The starting design was a 119-residue nanobody modelled against a bacterial antibiotic biosynthesis monooxygenase.

Target sequence: MPVVVTAIFHPVEGKKDQLIEALQETMPAVHEEEGCLLYAIHDAQDGTVTMIEKWSSAEALDAHSKGSAVEALGKAVGPFISQPTTVTTMTPIAAGHAERGLL

Starting nanobody: EVQLVESGGGLVQPGRSLTLSCAASGFIYDYNYSGWYRQAPGKQRELVAAINDDITVYADSVKGRFTISRDNAKNSIYLQMNSLRPEDTALYYCARWIWEGGYLSDIVWGQGTQVTVSS

Modelled complex:
Amino acid sequence: MPVVVTAIFHPVEGKKDQLIEALQETMPAVHEEEGCLLYAIHDAQDGTVTMIEKWSSAEALDAHSKGSAVEALGKAVGPFISQPTTVTTMTPIAAGHAERGLL
Amino acid sequence: EVQLVESGGGLVQPGRSLTLSCAASGFIYDYNYSGWYRQAPGKQRELVAAINDDITVYADSVKGRFTISRDNAKNSIYLQMNSLRPEDTALYYCARWIWEGGYLSDIVWGQGTQVTVSS
Repeated sequence: MPVVVTAIFHPVEGKKDQLIEALQETMPAVHEEEGCLLYAIHDAQDGTVTMIEKWSSAEALDAHSKGSAVEALGKAVGPFISQPTTVTTMTPIAAGHAERGLL
Repeated sequence: EVQLVESGGGLVQPGRSLTLSCAASGFIYDYNYSGWYRQAPGKQRELVAAINDDITVYADSVKGRFTISRDNAKNSIYLQMNSLRPEDTALYYCARWIWEGGYLSDIVWGQGTQVTVSS
């Protein structure tokens, strides 16, 4: 069963561009992980940066959370984060047309 | 379990210097960032400086005036604050970042040490 995740990163004041660059540099490693269906950076209007993720299963997400790519990501973004990341794990709910009502 | 104890705060005149110290019990230097935050009355707590093995980061408002450093033998970090301004008046907290699954999951805080900059 697919799992969707939003992770909101809170940049250090004045360091948002560096946070985005660090996320961009670590993306290829995460995209190569088995079960990664979406891992995408978003520049939010409130000044935060949201990662929107889709994983093929809870097991794939669990493996990601313990893997070397996520360790490298943490080291790369750590200097630019000012408070705990807000993480929400979600189950998709289909509605209407799949291409518009299912992430 | 990590416990953090700050010291070195006080009342100082503008333009002077102060060194804050943070002693830790437990492991603080192998895998996470450690750092300093501050909170002025009526304001949100803000990051001042952070350090790990490779990198230091400073808030723009203190860049060039404050220096964070680390002494692994003493399980301690320090904040050298030069050219202090009244705007630096705040309660200063030592902090340690806890990472889980590639995200910052928590920050362990000390009790805080007051820094007051006034004539």

All structures and binding effects here were predicted, not measured, and may be mistaken. Residues are numbered sequentially along each chain, without an antibody numbering scheme.

The binder's CDR3 loop set Tyr103 against target strand residues Ala7 and Val87 and nearby Thr85, with a hydrogen bond to target Glu53. Binder Leu104 paired backbones with target Thr85, while binder Trp99 covered the target stretch from Gly74 to Ile81. Binder Tyr33, Ile55 and Val57 gathered around Pro79, in a target helix. From the framework, Tyr37 hydrogen-bonded to the backbone of target Ser82, and Asp60 formed a salt bridge with target Lys15.

## Mutant 1

Built from the starting design, the V57F, Y58E, W99N and S105Y mutant was the weaker predicted binder. It had no reliable pose, so its contacts were unknown. Asparagine probably could not cover target Gly74, Val77, Gly78 and Ile81 as binder Trp99 had, but any of the substitutions could have contributed.

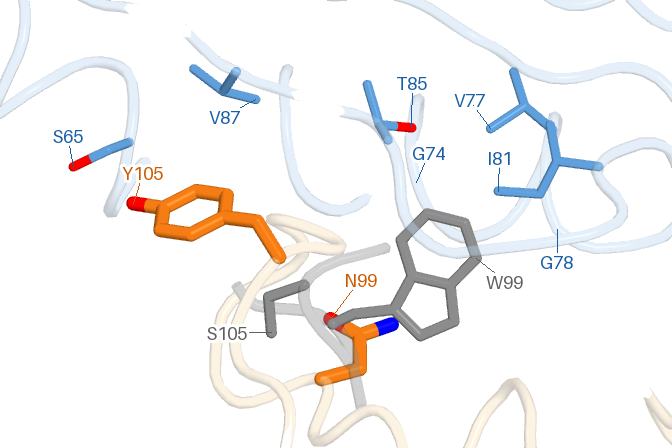
S105Y and W99N near target Gly74, Ile81 and Val87, with old side chains in gray, new ones in orange and target residues in blue. Only one of the repeated predictions is pictured each time, with dashes for its possible hydrogen bonds; the text counts only contacts that most of the models share.

## Mutant 2

With V57T alone, the binder's predicted hold on the target was weaker. Binder Val57 had rested against target Pro79. Threonine has a similar shape but swaps a methyl for a hydroxyl, which may have lacked a partner in this setting; the pose was too uncertain to tell.

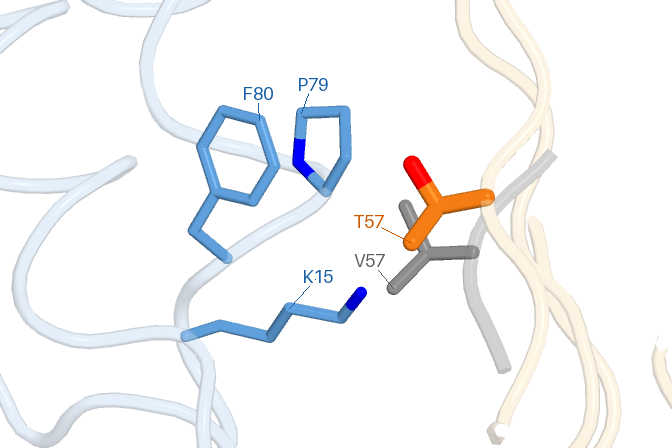
V57T beside target Lys15, Pro79 and Phe80.

## Mutant 3

G101P rendered the modelled binder less sticky toward the target. Binder Gly101 had only grazed target Ser65, so lost contact explained little, and the mutant could not be placed confidently. Proline restricts the backbone and may have disturbed the shape of CDR3.

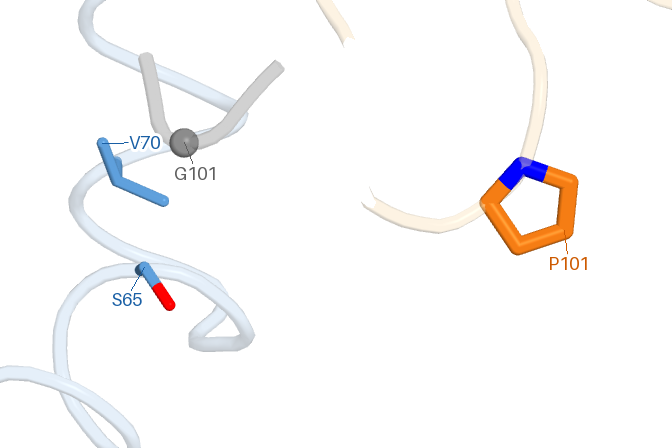
G101P laid onto the earlier design's pose, near target Ser65 and Val70.

## Mutant 4

The mutant combining Y33S, W99F, G101Y and G102L was predicted to bind more weakly than the running best. No dependable pose emerged. Serine may have given up binder Tyr33's packing on target Gly78 and Pro79, and replacing both loop glycines with bulky residues may have strained CDR3.

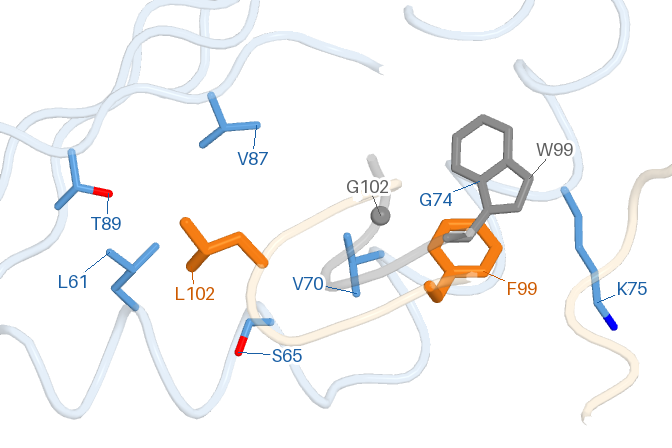
W99F and G102L among target Ser65, Val70, Gly74 and Val87.

## Mutant 5

With Y33M, W99Q, Y103I and S105W, the computed hold was weaker and the placement uncertain. The binder gave up aromatic rings facing both the target's helix and its strands, along with the hydroxyl that had reached target Glu53. The separate costs could not be distinguished.

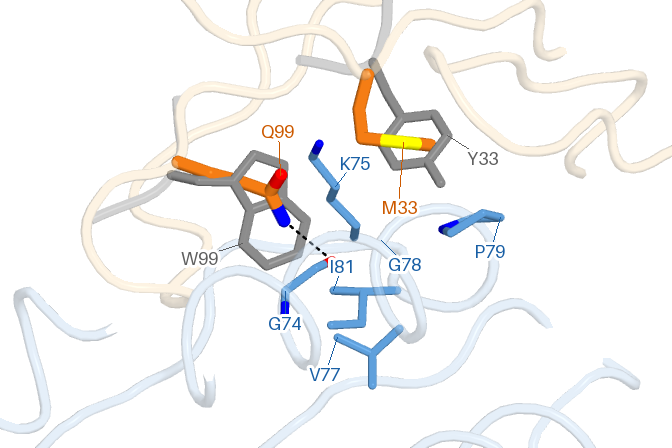
W99Q and Y33M along target Gly74, Lys75, Gly78 and Pro79.

## Mutant 6

Y33M by itself left the binder no more or less sticky in the prediction, and was not kept. Methionine still lay against target Gly78 and Pro79 but lost the tyrosine's hydrogen bond to the backbone of target Lys75. That bond therefore appeared dispensable as long as the packing remained.

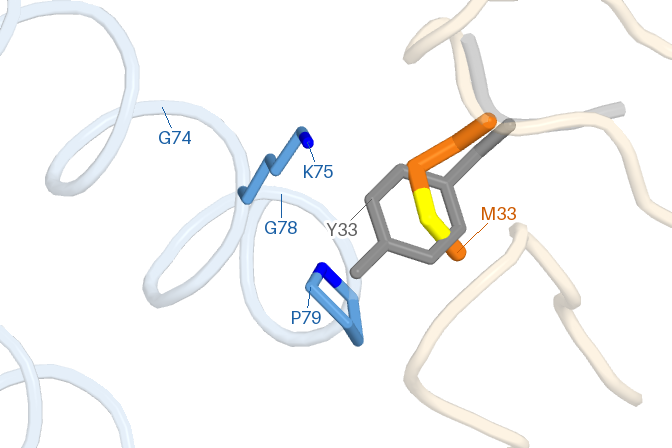
Y33M beside target Lys75, Gly78 and Pro79.

## Mutant 7

The G101R mutant was predicted to be neither stronger nor weaker than the running best, which stayed in place. Where glycine had hardly reached the target, arginine lay against target Ser65 and formed a salt bridge with target Asp62. Meanwhile binder Leu47 left target Val12, and binder Asp60 lost its bridge to target Lys15, so gains and losses may have cancelled.

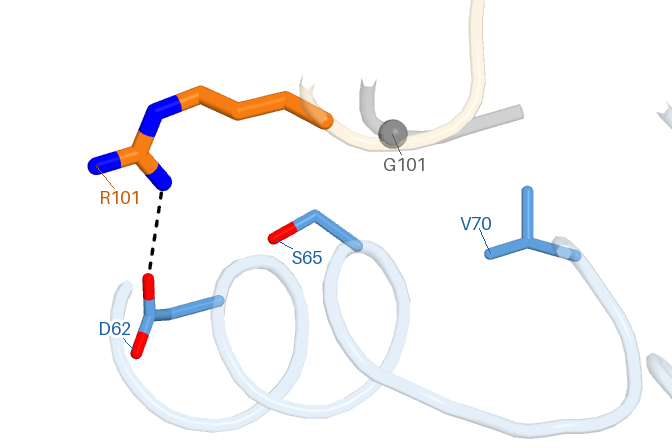
G101R near target Asp62, Ser65 and Val70.

## Mutant 8

In the G102I and S105Y mutant, the expected hold was weaker, with no trustworthy pose. Binder Gly102 had brushed target Val70 and Leu73, and binder Ser105 had skimmed target Pro84. Such light contacts did not guarantee spare room, and either the branched isoleucine or the large tyrosine may have fitted poorly.

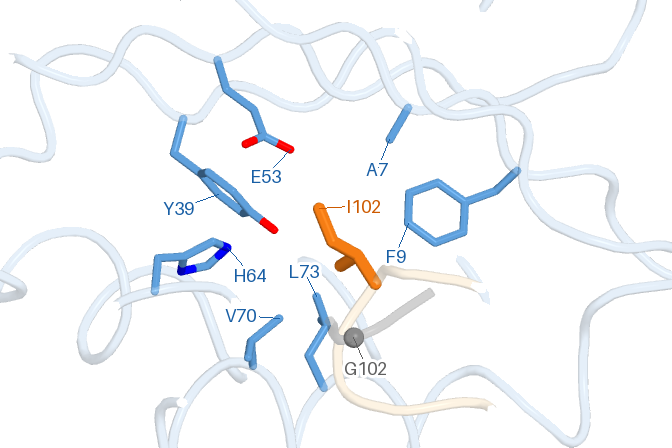
G102I among target Phe9, His64, Val70 and Leu73.

## Mutant 9

Together, Y33L, Y58S, G101T and L104I made the modelled binder less sticky and left its position unresolved. Binder Leu104 had nestled against target Ile81 and Pro84. Isoleucine branches closer to the backbone and might have upset the pairing with target Thr85, although it was not tested alone.

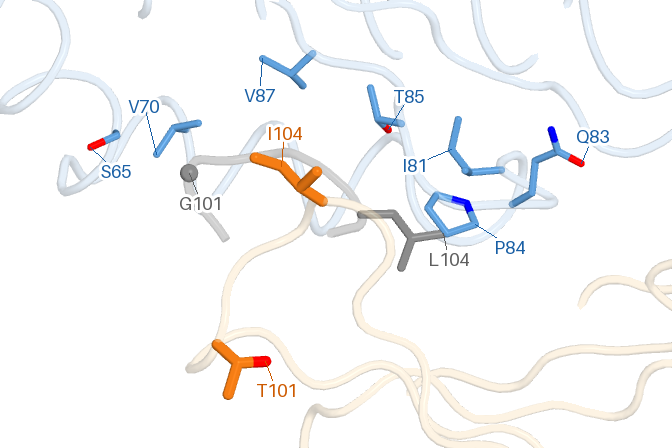
L104I and G101T laid onto the earlier design's pose, near target Ser65, Ile81, Pro84 and Thr85.

## Mutant 10

The W99F, G101N, L104V and I107Q mutant was the weaker predicted binder, and its contacts could not be assigned. Binder Trp99, Leu104 and Ile107 had formed a hydrophobic face over target Ile81, Gln83 and Pro84. Making that face smaller and more polar all at once was a plausible cause.

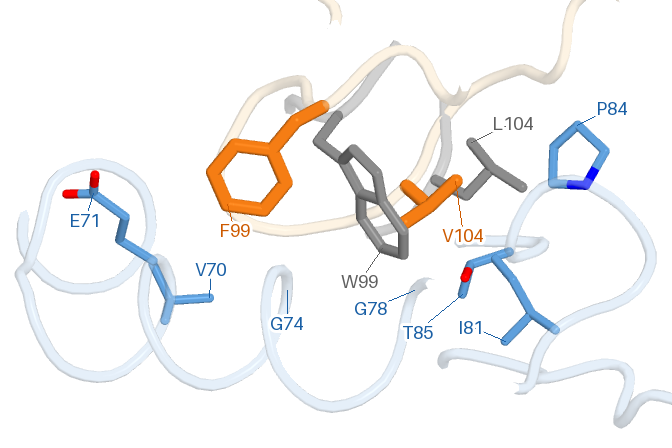
L104V and W99F near target Gly74, Ile81, Pro84 and Thr85.

## Mutant 11

With Y103I alone, the predicted hold was weaker, so the starting design remained the running best. No convincing pose was found. Isoleucine cannot hydrogen-bond to target Glu53 as tyrosine did, and offers less reach toward target Ala7, Thr85 and Val87. Hydrophobicity alone seemed insufficient here.

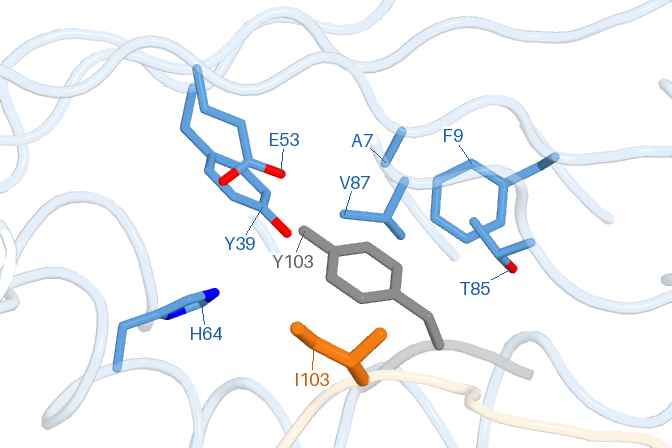
Y103I among target Ala7, Glu53, Thr85 and Val87.

## Mutant 12

W97L with L104Y rendered the binder stickier in the prediction, and this mutant became the running best. Binder Leu97 settled against target Ile81, which the tryptophan had scarcely reached. Binder Tyr104 kept the backbone pairing with target Thr85 and the contact with Ile81, but traded target Pro84 for Gly74 and Gly78, hydrogen-bonding to the Gly74 backbone. Binder Trp99 also picked up target Val70.

Glycines leave a helix face open to a flat ring, which may explain the gain, though neither substitution was isolated.

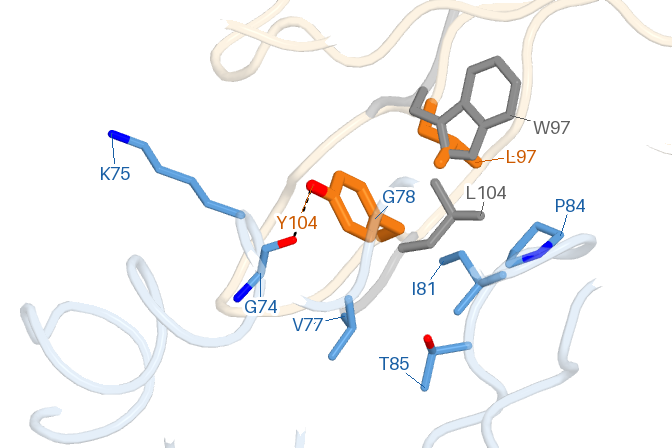
L104Y and W97L beside target Gly74, Gly78, Ile81 and Thr85.

## Mutant 13

Built from the new running best, the V57L and G102L mutant was a far weaker predicted binder, without a credible pose. Binder Val57 had fitted against target Pro79 and Phe80, while binder Gly102 had lightly met target Ser65 and Val70. Leucine could have crowded either site.

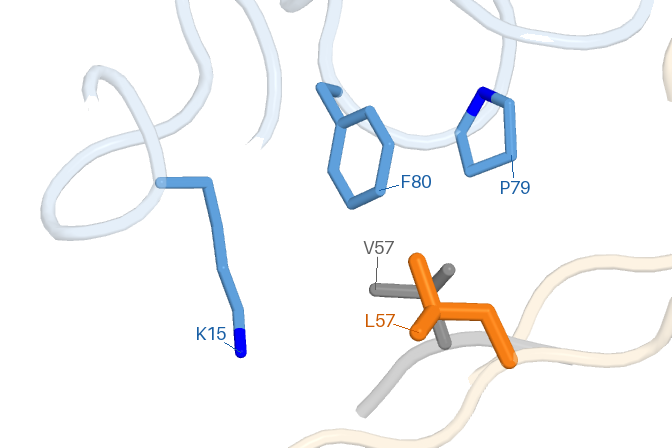
V57L beside target Lys15, Pro79 and Phe80.

## Mutant 14

With N32D, N52L, V57T and S105T, the computed hold was stronger, and all four were carried forward. Binder Leu52 exchanged asparagine's hydrogen bond to the target Lys75 backbone for packing on target Gly78 and Pro79, a surface suited to a nonpolar side chain. Binder Thr57 met target Val12 and hydrogen-bonded to the target Pro79 backbone. Binder Thr105 reached target Val87, while position 32 made no lasting contact before or after.

Elsewhere, binder Tyr31 and Trp99 engaged target Glu71, binder Tyr33 left target Pro79, and binder Tyr104 released target Gly74. Since V57T alone had hurt the starting design, either its new surroundings suited it better or the other substitutions outweighed its cost.

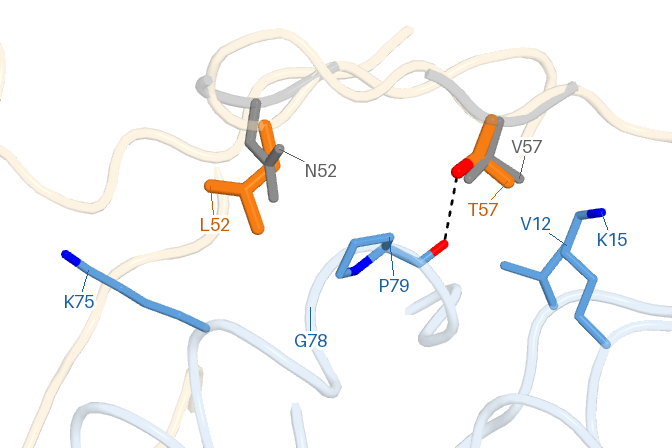
V57T and N52L near target Val12, Lys75, Gly78 and Pro79, with the old binder laid onto the new pose.

## Mutant 15

L97F with W99F made the modelled binder less sticky, and the running best stood. Binder Phe97 kept target Pro84 but touched Gln83 in place of Ile81, while binder Phe99 kept target Gly74 and lost Glu71. New contacts from binder Tyr33 and Tyr104 to target Gly78 apparently did not compensate.

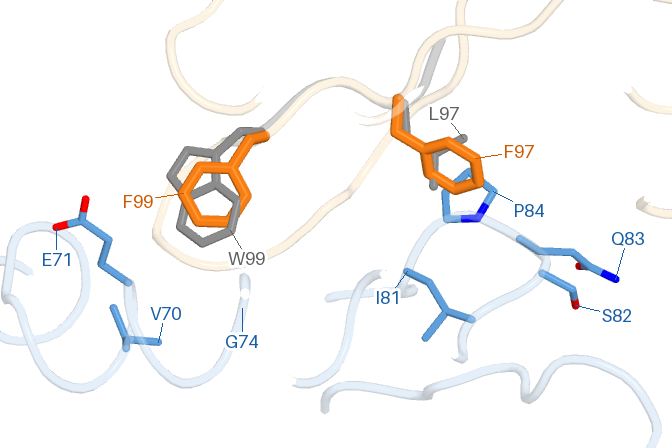
L97F and W99F near target Glu71, Gly74, Ile81, Gln83 and Pro84.

## Mutant 16

The W99F single mutant was the stronger predicted binder and became the running best. The smaller ring retained target Glu71 and Gly74 and added Lys75, perhaps fitting the helix more closely. Binder Tyr104 regained target Gly78, although binder Leu97 lost target Ile81.

The comparison pointed to L97F as the liability in the previous mutant. Both mutants lost position 97's contact with target Ile81, so that loss could not explain the difference.

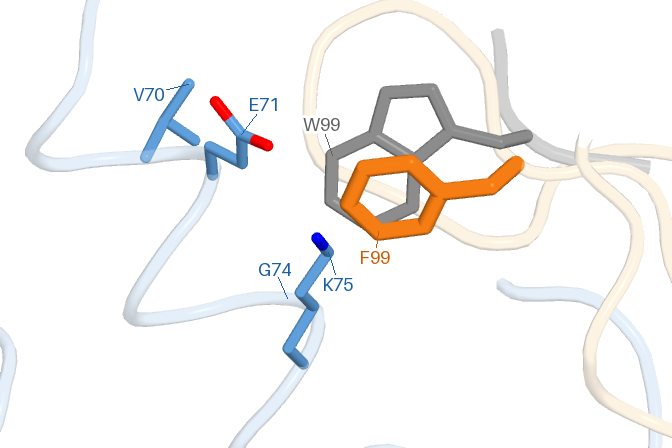
W99F against target Val70, Glu71, Gly74 and Lys75.

## Mutant 17

With Y33Q, I55L, G102R and D106G, the predicted hold was essentially unchanged, and none was kept. Binder Arg102 went well beyond glycine's glancing contacts, forming a salt bridge with target Glu53 and lying along target His64, Ser65 and Val70. Binder Gln33 hydrogen-bonded to the backbones of target Gly78 and Ile81 but gave up the ring's packing, while binder positions 55 and 106 touched the target as before. The cost of taking polar groups out of water may have offset the new bonds.

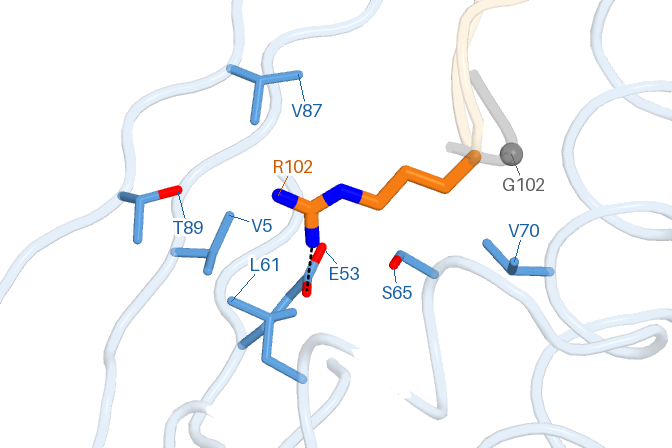
G102R among target Glu53, Leu61, Ser65 and Val70.

## Mutant 18

L97T with G101A rendered the binder far less sticky in the prediction, with no reliable placement. Binder Leu97 had leaned on target Pro84, and binder Gly101 had just brushed target Ser65 and Val70. These modest contacts did not explain so large a loss; a change in CDR3's shape was one possibility.

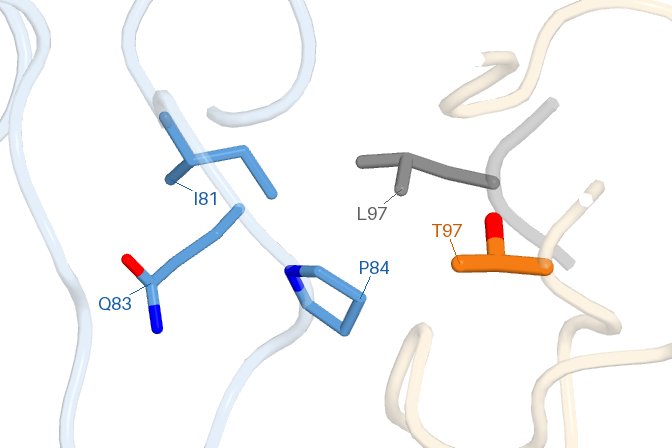
L97T near target Ile81, Gln83 and Pro84.

## The resulting design

Mutant 16 was the best overall, predicted to bind far better than the start and with a confidently modelled interface. It carried N32D, N52L, V57T, W97L, W99F, L104Y and S105T.

Final sequence: EVQLVESGGGLVQPGRSLTLSCAASGFIYDYDYSGWYRQAPGKQRELVAAILDDITTYADSVKGRFTISRDNAKNSIYLQMNSLRPEDTALYYCARLIFEGGYYTDIVWGQGTQVTVSS

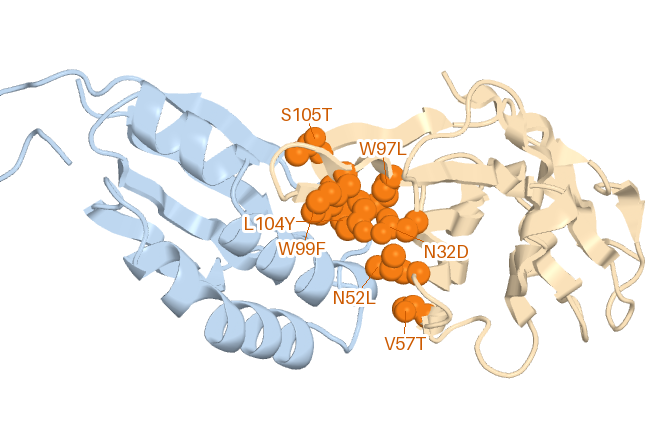
The whole final complex, with the target in pale blue, the binder in pale orange and side chains that differ from the start as orange spheres.

## What the target wants

The predictions favored keeping tyrosine at binder position 103. Its ring finally sat among target Ala7, Phe9, Val70, Leu73, Thr85 and Val87, with hydrogen bonds to target Tyr39 and Glu53. They also favored aromatic rings over the helix glycines: binder Phe99 at target Gly74, and binder Tyr104 at target Gly78 with its backbone still paired to target Thr85.

Around the target's prolines, the favored side chains were aliphatic: binder Leu52 and Ile55 at Pro79, and binder Leu97 and Ile107 at Pro84. Binder Tyr33, Tyr37 and Thr57 added hydrogen bonds to the target backbone, though position 33 tolerated other side chains. Of the retained substitutions, only W99F improved predicted binding by itself, so the rest are best transferred in their groups.

The predictions argued against isoleucine at binder position 103, proline at 101, phenylalanine at 97 and V57T alone in the starting design. Leucine or isoleucine at binder position 102 appeared only in losing combinations, which made them suspect without isolating their effect. Arginine at 101 or 102 was tolerated, but its salt bridges came with no net gain. Overall, the predictions favored closely fitted aromatic and aliphatic side chains over added bulk or charge.